# Tuning a minibinder against a DUF2750 protein

The target is a DUF2750 domain-containing protein from Bacillales.

Target sequence: MSQASAQYHAFIQGIVVHKKVWTLKDDGGFPTSTNLNGETVLPFWSLESKVVKIIKKVHAYRDFQPYEIKLEDFINKWITGLEEDGLYVGVNWSGKKATGYDVKPNELLEHITYELEKY

Starting binder sequence: RLEEALRFIRRALAHVVAGDPGYSLSVRLIPSRAGDRVSIRNRRPPGDDEDEESPVRHKIFPVWLSDLSPAEQRELLDLVARAQAALAAAA

Predicted starting complex, target first:
């Protein structure tokens, strides 16, 4: 299992168990980036500690702060809004280059929904 | 969170109205299945300390009207309208 695949799996399980999703924000809002496929991506994490690691390791994010989102709001508002805006979800990015899977919001929702059926 | 969104719009608008290079602001009221949403998007020039691989060039600030009281909705939408007028005048 690749690092990205392990982080994706950990994301799905983690957010369902803890009922929360994490991103990062400053006083100017939520940061997006463009990946190698030209997709505009907003990153999310399953744990606050994962966000803190990114803030410490990745210079571009050093002035942001962790931001908590309830899982219900993620599912009912953020997923829909991101899909409508043509944005992708970055999933549990890790390492100095903040790498990982970037997925379409509705595809991510399908996997979250499947995981919710287990609990 | 409303106060942060209002401050964000005002700061970004000031840069655009001043003609500061590399700044842009988009503020739109968007119909949504989750209730109407104000979409705030902002672009800034890269900072001196950002390398060419820096991921952060644009920020978003979504606000769902369903999260706001009627008075808060009115406050936000008034600022949105004023910001749109100022952006049009500066264009």
């Amino acid at each position: 299992m690749s690092q990205a695949s392990a982080q994706y799996h950990a994301f799905i399980q983690g957010i369902v168990v803890h009922k929360k999703v994490w991103t990062l924000k400053d006083d100017g809002g939520f940061p997006t980036s463009t990946n190698l496929n030209g997709e505009t991506v907003l990153p999310f994490w399953s744990l606050e500690s994962k966000v803190v690691k990114i803030i410490k390791k990745v210079h571009a994010y050093r002035d942001f702060q962790p931001y908590e989102i309830k899982l219900e709001d993620f599912i009912n508002k953020w997923i829909t809004g991101l899909e409508e805006d043509g944005l992708y979800v970055g999933v549990n990015w890790s390492g100095k280059k903040a790498t990982g899977y970037d997925v379409k919001p509705n595809e991510l929702l399908e996997h979250i929904t499947y995981e919710l059926e287990k609990y | 969170r409303l106060e942060e969104a209002l401050r964000f719009i005002r700061r970004a608008l000031a840069h655009v109205v001043a003609g500061d290079p590399g700044y842009s602001l988009s503020v739109r009221l968007i119909p949504s299945r989750a209730g109407d949403r104000v979409s705030i998007r902002n672009r800034r020039p890269p900072g001196d300390d950002e390398d060419e691989e820096s991921p952060v060039r644009h920020k978003i600030f979504p606000v769902w009207l369903s999260d706001l009281s009627p008075a808060e909705q009115r406050e936000l939408l008034d600022l949105v309208a004023r910001a749109q007028a100022a952006l049009a005048a500066a264009a």

Every structure and binding outcome described here comes from computation, not from experiment.

## 1. Phe8Ser/Trp64Asp

Problem: What happens when the starting binder takes Phe8Ser/Trp64Asp, in its first helix and third strand?

Solution: Computed binding goes down sharply. Binder Phe8 originally rests against target Gly28, and binder Trp64 against target Lys77 and Trp78, but the mutant cannot be placed reliably on the target. Small polar side chains probably cannot replace the aromatic packing, though the loss cannot be assigned to either substitution alone. The start remains the working design.

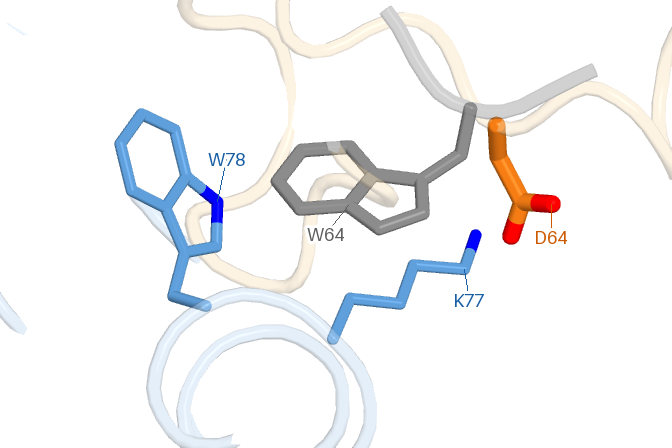
Trp64Asp overlaid on the starting pose, with the old side chain gray, the new one orange, and target Lys77 and Trp78 blue. In every panel, a dashed line is a polar contact in that particular model; some don't hold up in repeat predictions, and the text doesn't count them.

## 2. Pro55Gln/His58Arg

Problem: How does the binder fare with Pro55Gln/His58Arg, in the third strand and the loop leading into it?

Solution: It ranks better and becomes the working design. Binder Pro55 lies against target Ala60, whereas glutamine meets target Ser33 and hydrogen-bonds to Tyr61. Binder Val56 picks up the Ala60 contact. Position 58 keeps its hydrogen bonds to target Thr32, made through the binder's backbone. The new polar contact may help, but neither substitution is tested alone.

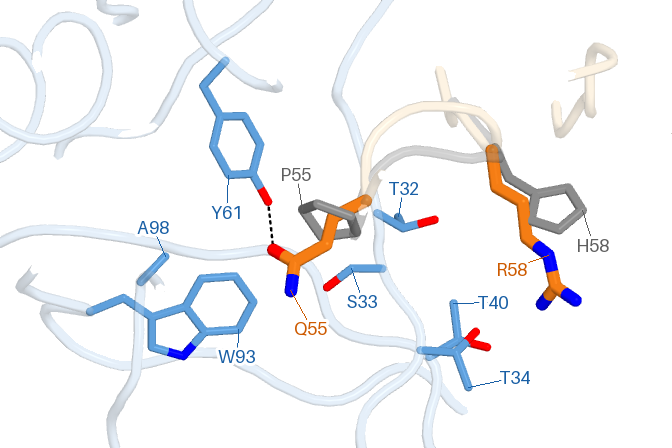
Pro55Gln/His58Arg with nearby target residues, including Thr32, Ser33, Thr34 and Tyr61.

## 3. Arg33Lys/Val56Ala

Problem: Arg33Lys/Val56Ala swaps one positive residue for another in one binder loop and trims a side chain in another. What follows?

Solution: The mutant ranks far worse and is set aside. Binder Arg33 grazes target Thr80 and Glu84, while lysine finds no lasting partner. Binder Ala56 retains target Tyr61 and Phe64 but loses Pro31 and Ala60. New contacts, including a salt bridge from binder Glu53 to target Arg62, do not compensate. These modest changes do not clearly explain so large a drop or show which substitution causes it.

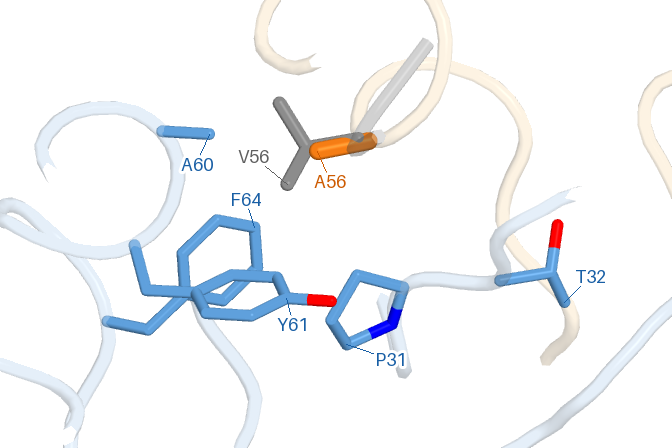
Val56Ala among target Pro31, Thr32, Ala60, Tyr61 and Phe64.

## 4. Val56Leu

Problem: What does a longer hydrophobic side chain, Val56Leu, do in this binder loop?

Solution: Computed binding is essentially unchanged, so valine stays. Leucine still touches target Ala60, Tyr61 and Phe64, although it gives up Pro31. This partly aromatic patch seems to accommodate the extra carbon without rewarding it.

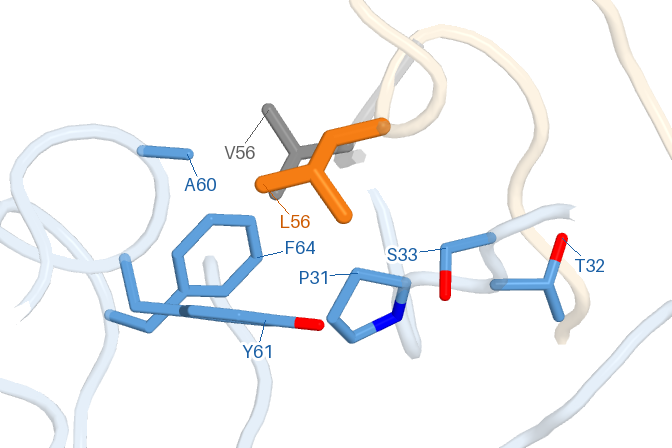
Val56Leu beside target Pro31, Thr32, Ser33, Ala60, Tyr61 and Phe64.

## 5. Gln55Leu

Problem: Does making the neighboring loop position nonpolar, with Gln55Leu, alter the ranking?

Solution: The mutant ranks about the same and is not kept. Leucine cannot form glutamine's hydrogen bond to target Tyr61, and it leaves target Ser33 to settle against Ala60 and Tyr61. Hydrophobic packing plausibly offsets the lost polar contact.

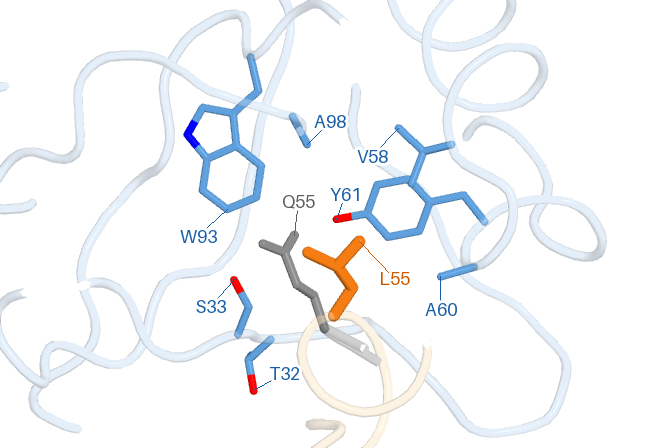
Gln55Leu with target residues including Ser33, Ala60 and Tyr61.

## 6. Phe8Leu

Problem: Phe8Leu replaces a ring in the binder's first helix with a branched aliphatic group. How does computed binding respond?

Solution: It goes up, and Phe8Leu joins the working design. Leucine sits against target Gly28 just as phenylalanine does. Binder Arg11 and Asn42 gain hydrogen bonds to the backbone of target Asp27 and Gly28, respectively, and binder Lys59 adds packing against target Asp26. Some contacts disappear, including that of binder Phe61 with target Lys25. The smaller side chain may let this target loop fit more snugly.

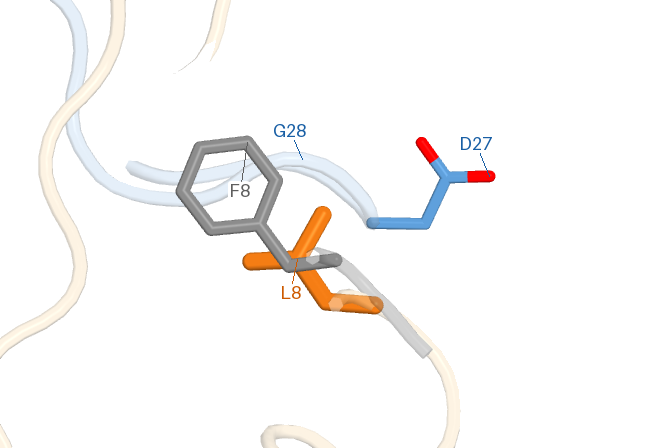
Phe8Leu next to target Asp27 and Gly28.

## 7. His15Ala/Lys59Arg

Problem: Where does His15Ala/Lys59Arg, in the binder's first helix and third strand, rank?

Solution: It comes out roughly level with the working design, which stands. Binder position 15 has no stable target contact in either form. Binder Arg59 reproduces lysine's salt bridge to target Asp26 and its packing along Gly28, Gly29, Phe30 and Phe64. Either long, positive side chain appears to suit this site.

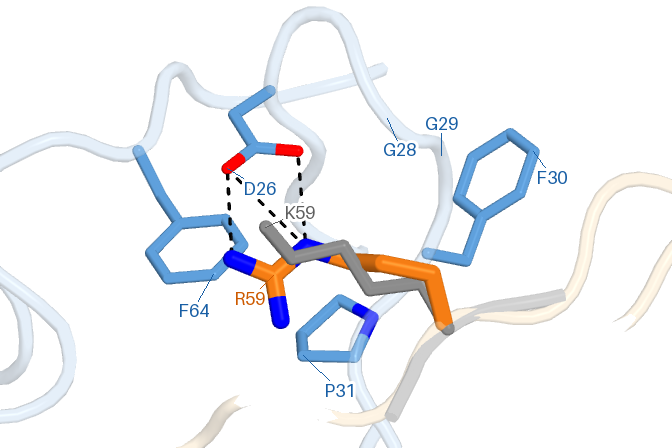
Lys59Arg with target Asp26, Gly28, Gly29, Phe30, Pro31 and Phe64.

## 8. Pro62Val

Problem: What is the effect of Pro62Val in the binder's third strand?

Solution: Computed binding goes down steeply, and proline stays. Binder Pro62 nestles against target Phe30 and Trp78, whereas valine makes no persistent contact. The salt bridge from binder Arg41 to target Asp85 also disappears. Valine generally suits strands, but proline's compact ring and constrained backbone probably provide a fit to these aromatics that hydrophobicity alone cannot.

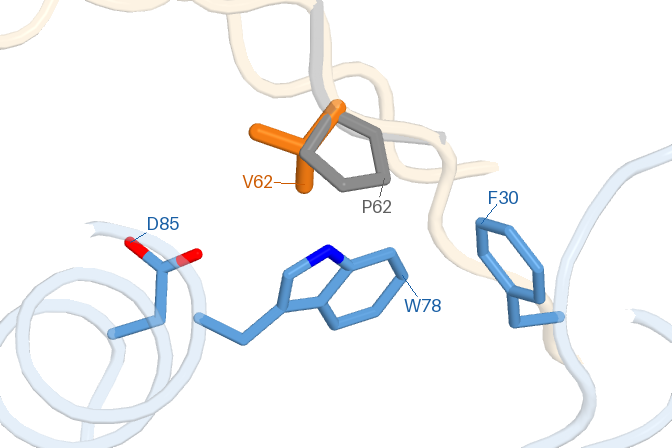
Pro62Val near target Phe30, Trp78 and Asp85.

## 9. Val56Pro

Problem: How does the binder respond when Val56Pro constrains the loop before its third strand?

Solution: The ranking hardly moves, so the substitution is not adopted. Proline holds on to target Ala60 and Tyr61 while losing Pro31 and Phe64. As with leucine, valine's full set of contacts seems dispensable.

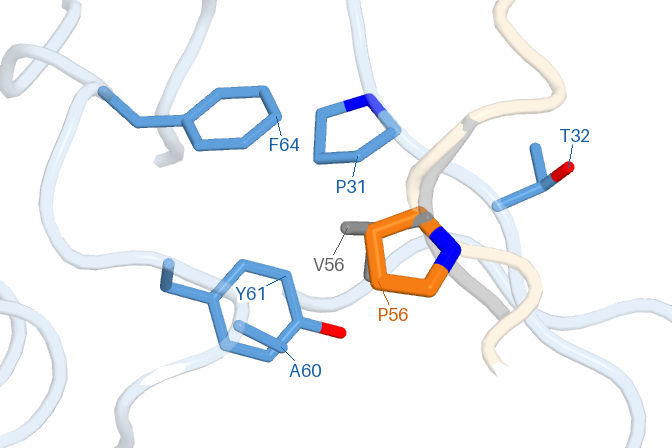
Val56Pro alongside target Pro31, Thr32, Ala60, Tyr61 and Phe64.

## 10. Ser54Ala/Gln55Pro

Problem: Ser54Ala/Gln55Pro removes a hydroxyl from that loop and restores its starting proline. What is the result?

Solution: Computed binding holds steady, and the working design is unchanged. Neither serine nor alanine at binder position 54 engages the target consistently. Position 55 trades target Ser33 for Ala60, apparently an even exchange, which cautions against crediting glutamine alone for the gain in mutant 2.

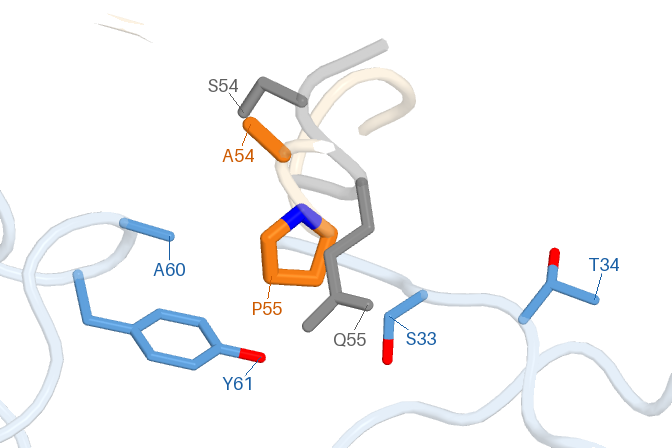
Ser54Ala/Gln55Pro with target Ser33, Thr34, Ala60 and Tyr61.

## 11. Lys59Phe/Trp64Arg

Problem: What if the third strand's positive and aromatic characters trade places through Lys59Phe/Trp64Arg?

Solution: This mutant ranks far worse and is discarded. No dependable bound arrangement emerges, so only the old contacts offer clues. Phenylalanine cannot replace the salt bridge from binder Lys59 to target Asp26. Arginine removes the tryptophan ring lying against target Lys77 and Trp78, and would bring positive charge near that lysine. Either change could be responsible.

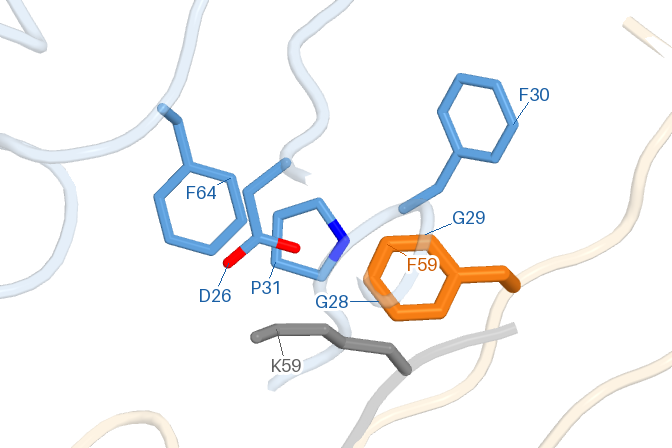
Lys59Phe overlaid on the working design's pose, with target residues including Asp26, Phe30 and Phe64.

## 12. Arg58Glu

Problem: Does reversing a charge in the binder's third strand, with Arg58Glu, shift computed binding?

Solution: There is no appreciable shift, and arginine is retained. Glutamate loses a hydrogen bond to target Thr34, but its backbone still bonds to target Thr32. Elsewhere, binder Arg44 gains salt bridges to target Asp26 and Asp27, while binder Glu50 approaches the like-charged target Asp63. Position 58 seems to contribute mainly through its backbone.

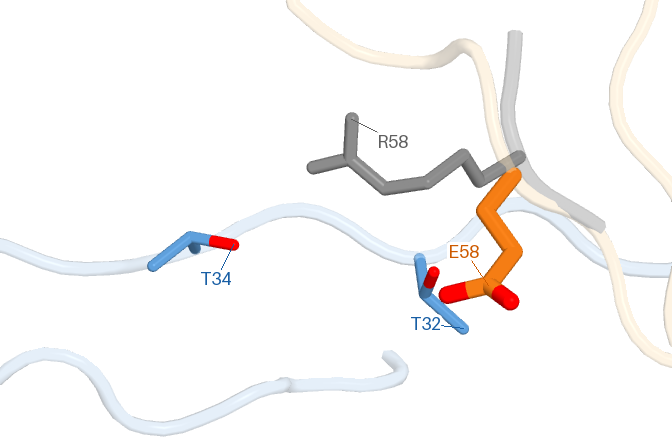
Arg58Glu beside target Thr32 and Thr34.

## 13. Asp20Glu/Val56Ala

Problem: How does Asp20Glu/Val56Ala, affecting separate binder loops, compare with the working design?

Solution: Computed binding goes up, and both substitutions are carried forward. Binder position 20 has no regular target partner before or after. Binder Ala56 loses target Pro31 and Ala60, keeps Tyr61 and Phe64, and gains a backbone-to-backbone hydrogen bond with Thr32. Binder Asp49 also bonds to target His59, and binder Lys59 reaches target Pro31.

Extended backbone pairing may explain the gain. Yet Val56Ala also appears in mutant 3, which ranks far worse, so the partner substitution or the surrounding design, now carrying Leu8, must matter.

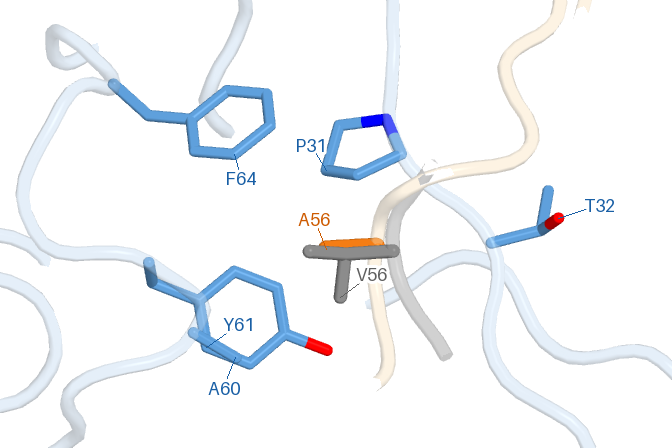
Val56Ala with target Pro31, Thr32, Ala60, Tyr61 and Phe64.

## 14. Ser54Phe/Gln55Pro

Problem: What comes of placing rings side by side in the binder loop with Ser54Phe/Gln55Pro?

Solution: The mutant roughly ties with the working design and is not kept. Binder Phe54 reaches target His59 and Ala60, where serine has no stable contact, and position 55 moves from target Ser33 to Ala60. However, binder Asp49 loses its salt bridge to target Arg62, which may cancel the added packing.

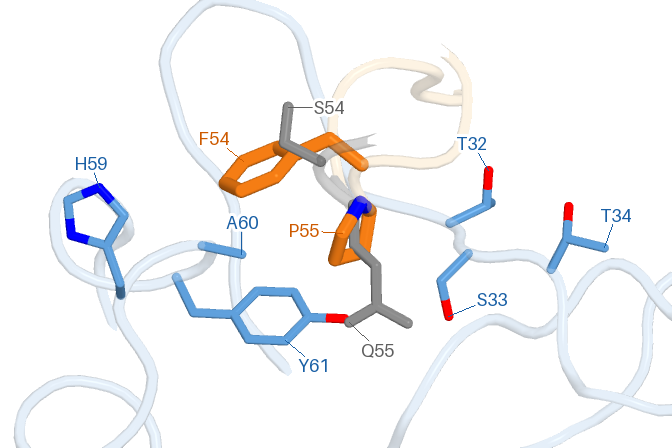
Ser54Phe/Gln55Pro with target residues including Ser33, His59, Ala60 and Tyr61.

## 15. Arg58Asn

Problem: Arg58Asn puts a short, neutral side chain in the binder's third strand. How does it rank?

Solution: About the same, so arginine stays. The backbone hydrogen bonds to target Thr32 persist, although binder Lys59 slips off target Pro31. Positive, negative and neutral residues rank alike at position 58, supporting a backbone role.

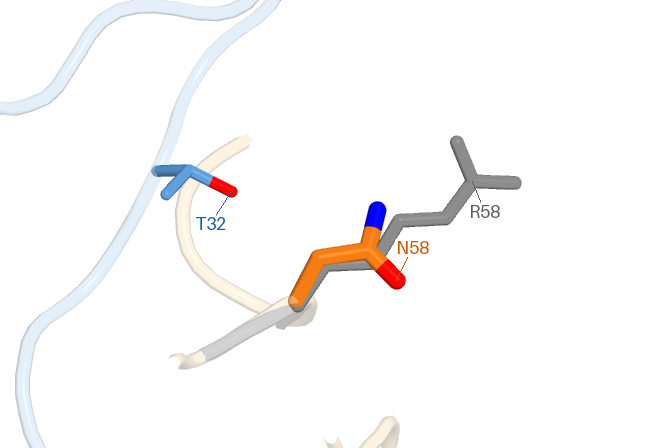
Arg58Asn next to target Thr32.

## 16. Ala12Ser/Glu72Gln

Problem: What does Ala12Ser/Glu72Gln, in the binder's first and second helices, do to computed binding?

Solution: It leaves it much as it is, and neither substitution is adopted. Neither position contacts the target consistently before or after, which likely explains why adding a hydroxyl and removing a charge matter so little.

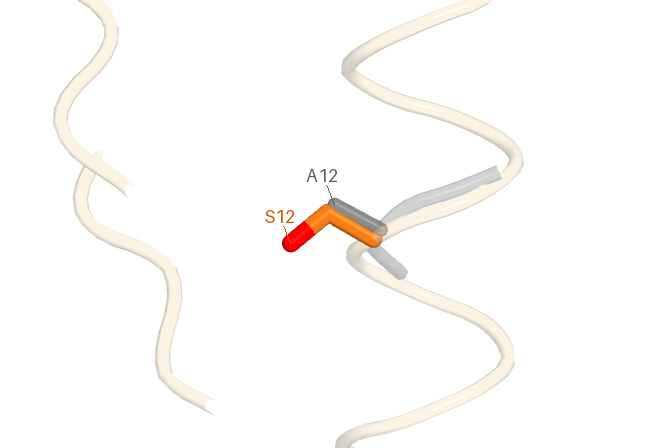
Ala12Ser, with no target residue close enough to be drawn.

## 17. Lys59Ile/Ile60Ala

Problem: How do the adjacent third-strand substitutions Lys59Ile/Ile60Ala affect the binder?

Solution: Computed binding goes down by a wide margin, and the mutant is dropped. Binder Ile59 preserves much of lysine's packing but loses target Gly28 and the salt bridge to Asp26. Binder Ala60 keeps its backbone hydrogen bond to target Phe30 but no longer reaches Leu87. The bond between binder Ala56 and target Thr32 also disappears. Lost charge pairing and lost hydrophobic reach may both contribute, and this mutant cannot separate them.

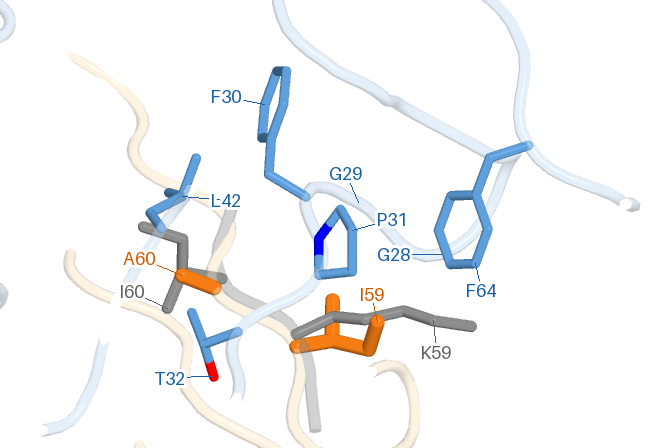
Lys59Ile/Ile60Ala with target residues including Gly28, Phe30, Pro31, Thr32 and Phe64.

## The final design and its lessons

Mutant 13 is the best overall and ranks far better than the start. It carries Phe8Leu/Asp20Glu/Pro55Gln/Val56Ala/His58Arg.

Final binder sequence: RLEEALRLIRRALAHVVAGEPGYSLSVRLIPSRAGDRVSIRNRRPPGDDEDEESQARRKIFPVWLSDLSPAEQRELLDLVARAQAALAAAA

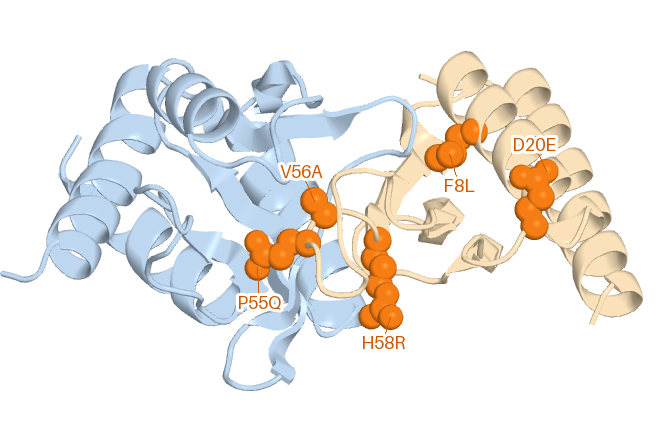
The final complex, with the target pale blue, the binder pale orange, and side chains that differ from the start as orange spheres.

The predictions favor a binder strand that pairs with the target's loop, using the backbone of binder positions 56, 58 and 60 to bond to target Thr32 and Phe30. Along that strand they favor a long positive residue at 59 for target Asp26, a sizeable hydrophobic one at 60 for Leu87, proline at 62 for Phe30 and Trp78, and tryptophan at 64 for Lys77 and Trp78. Of these, only proline's importance is isolated by a single substitution.

Around this core, leucine is preferred to phenylalanine at binder position 8, facing target Gly28. The modelled rim pairs opposite charges: binder Arg37 and Arg41 with the target's Glu84 and Asp85 patch, and binder Glu4, Asp49 and Asp67 with target Lys25, Arg62 and Lys77, respectively. Binder positions 54, 55 and 58 accept varied side chains, while 56 takes several nonpolar ones, with alanine's showing dependent on the accompanying changes.

The predictions argue against replacing binder Pro62 with valine, and against combinations that remove the positive charge at 59, shorten Ile60, or exchange Trp64 for a charged residue.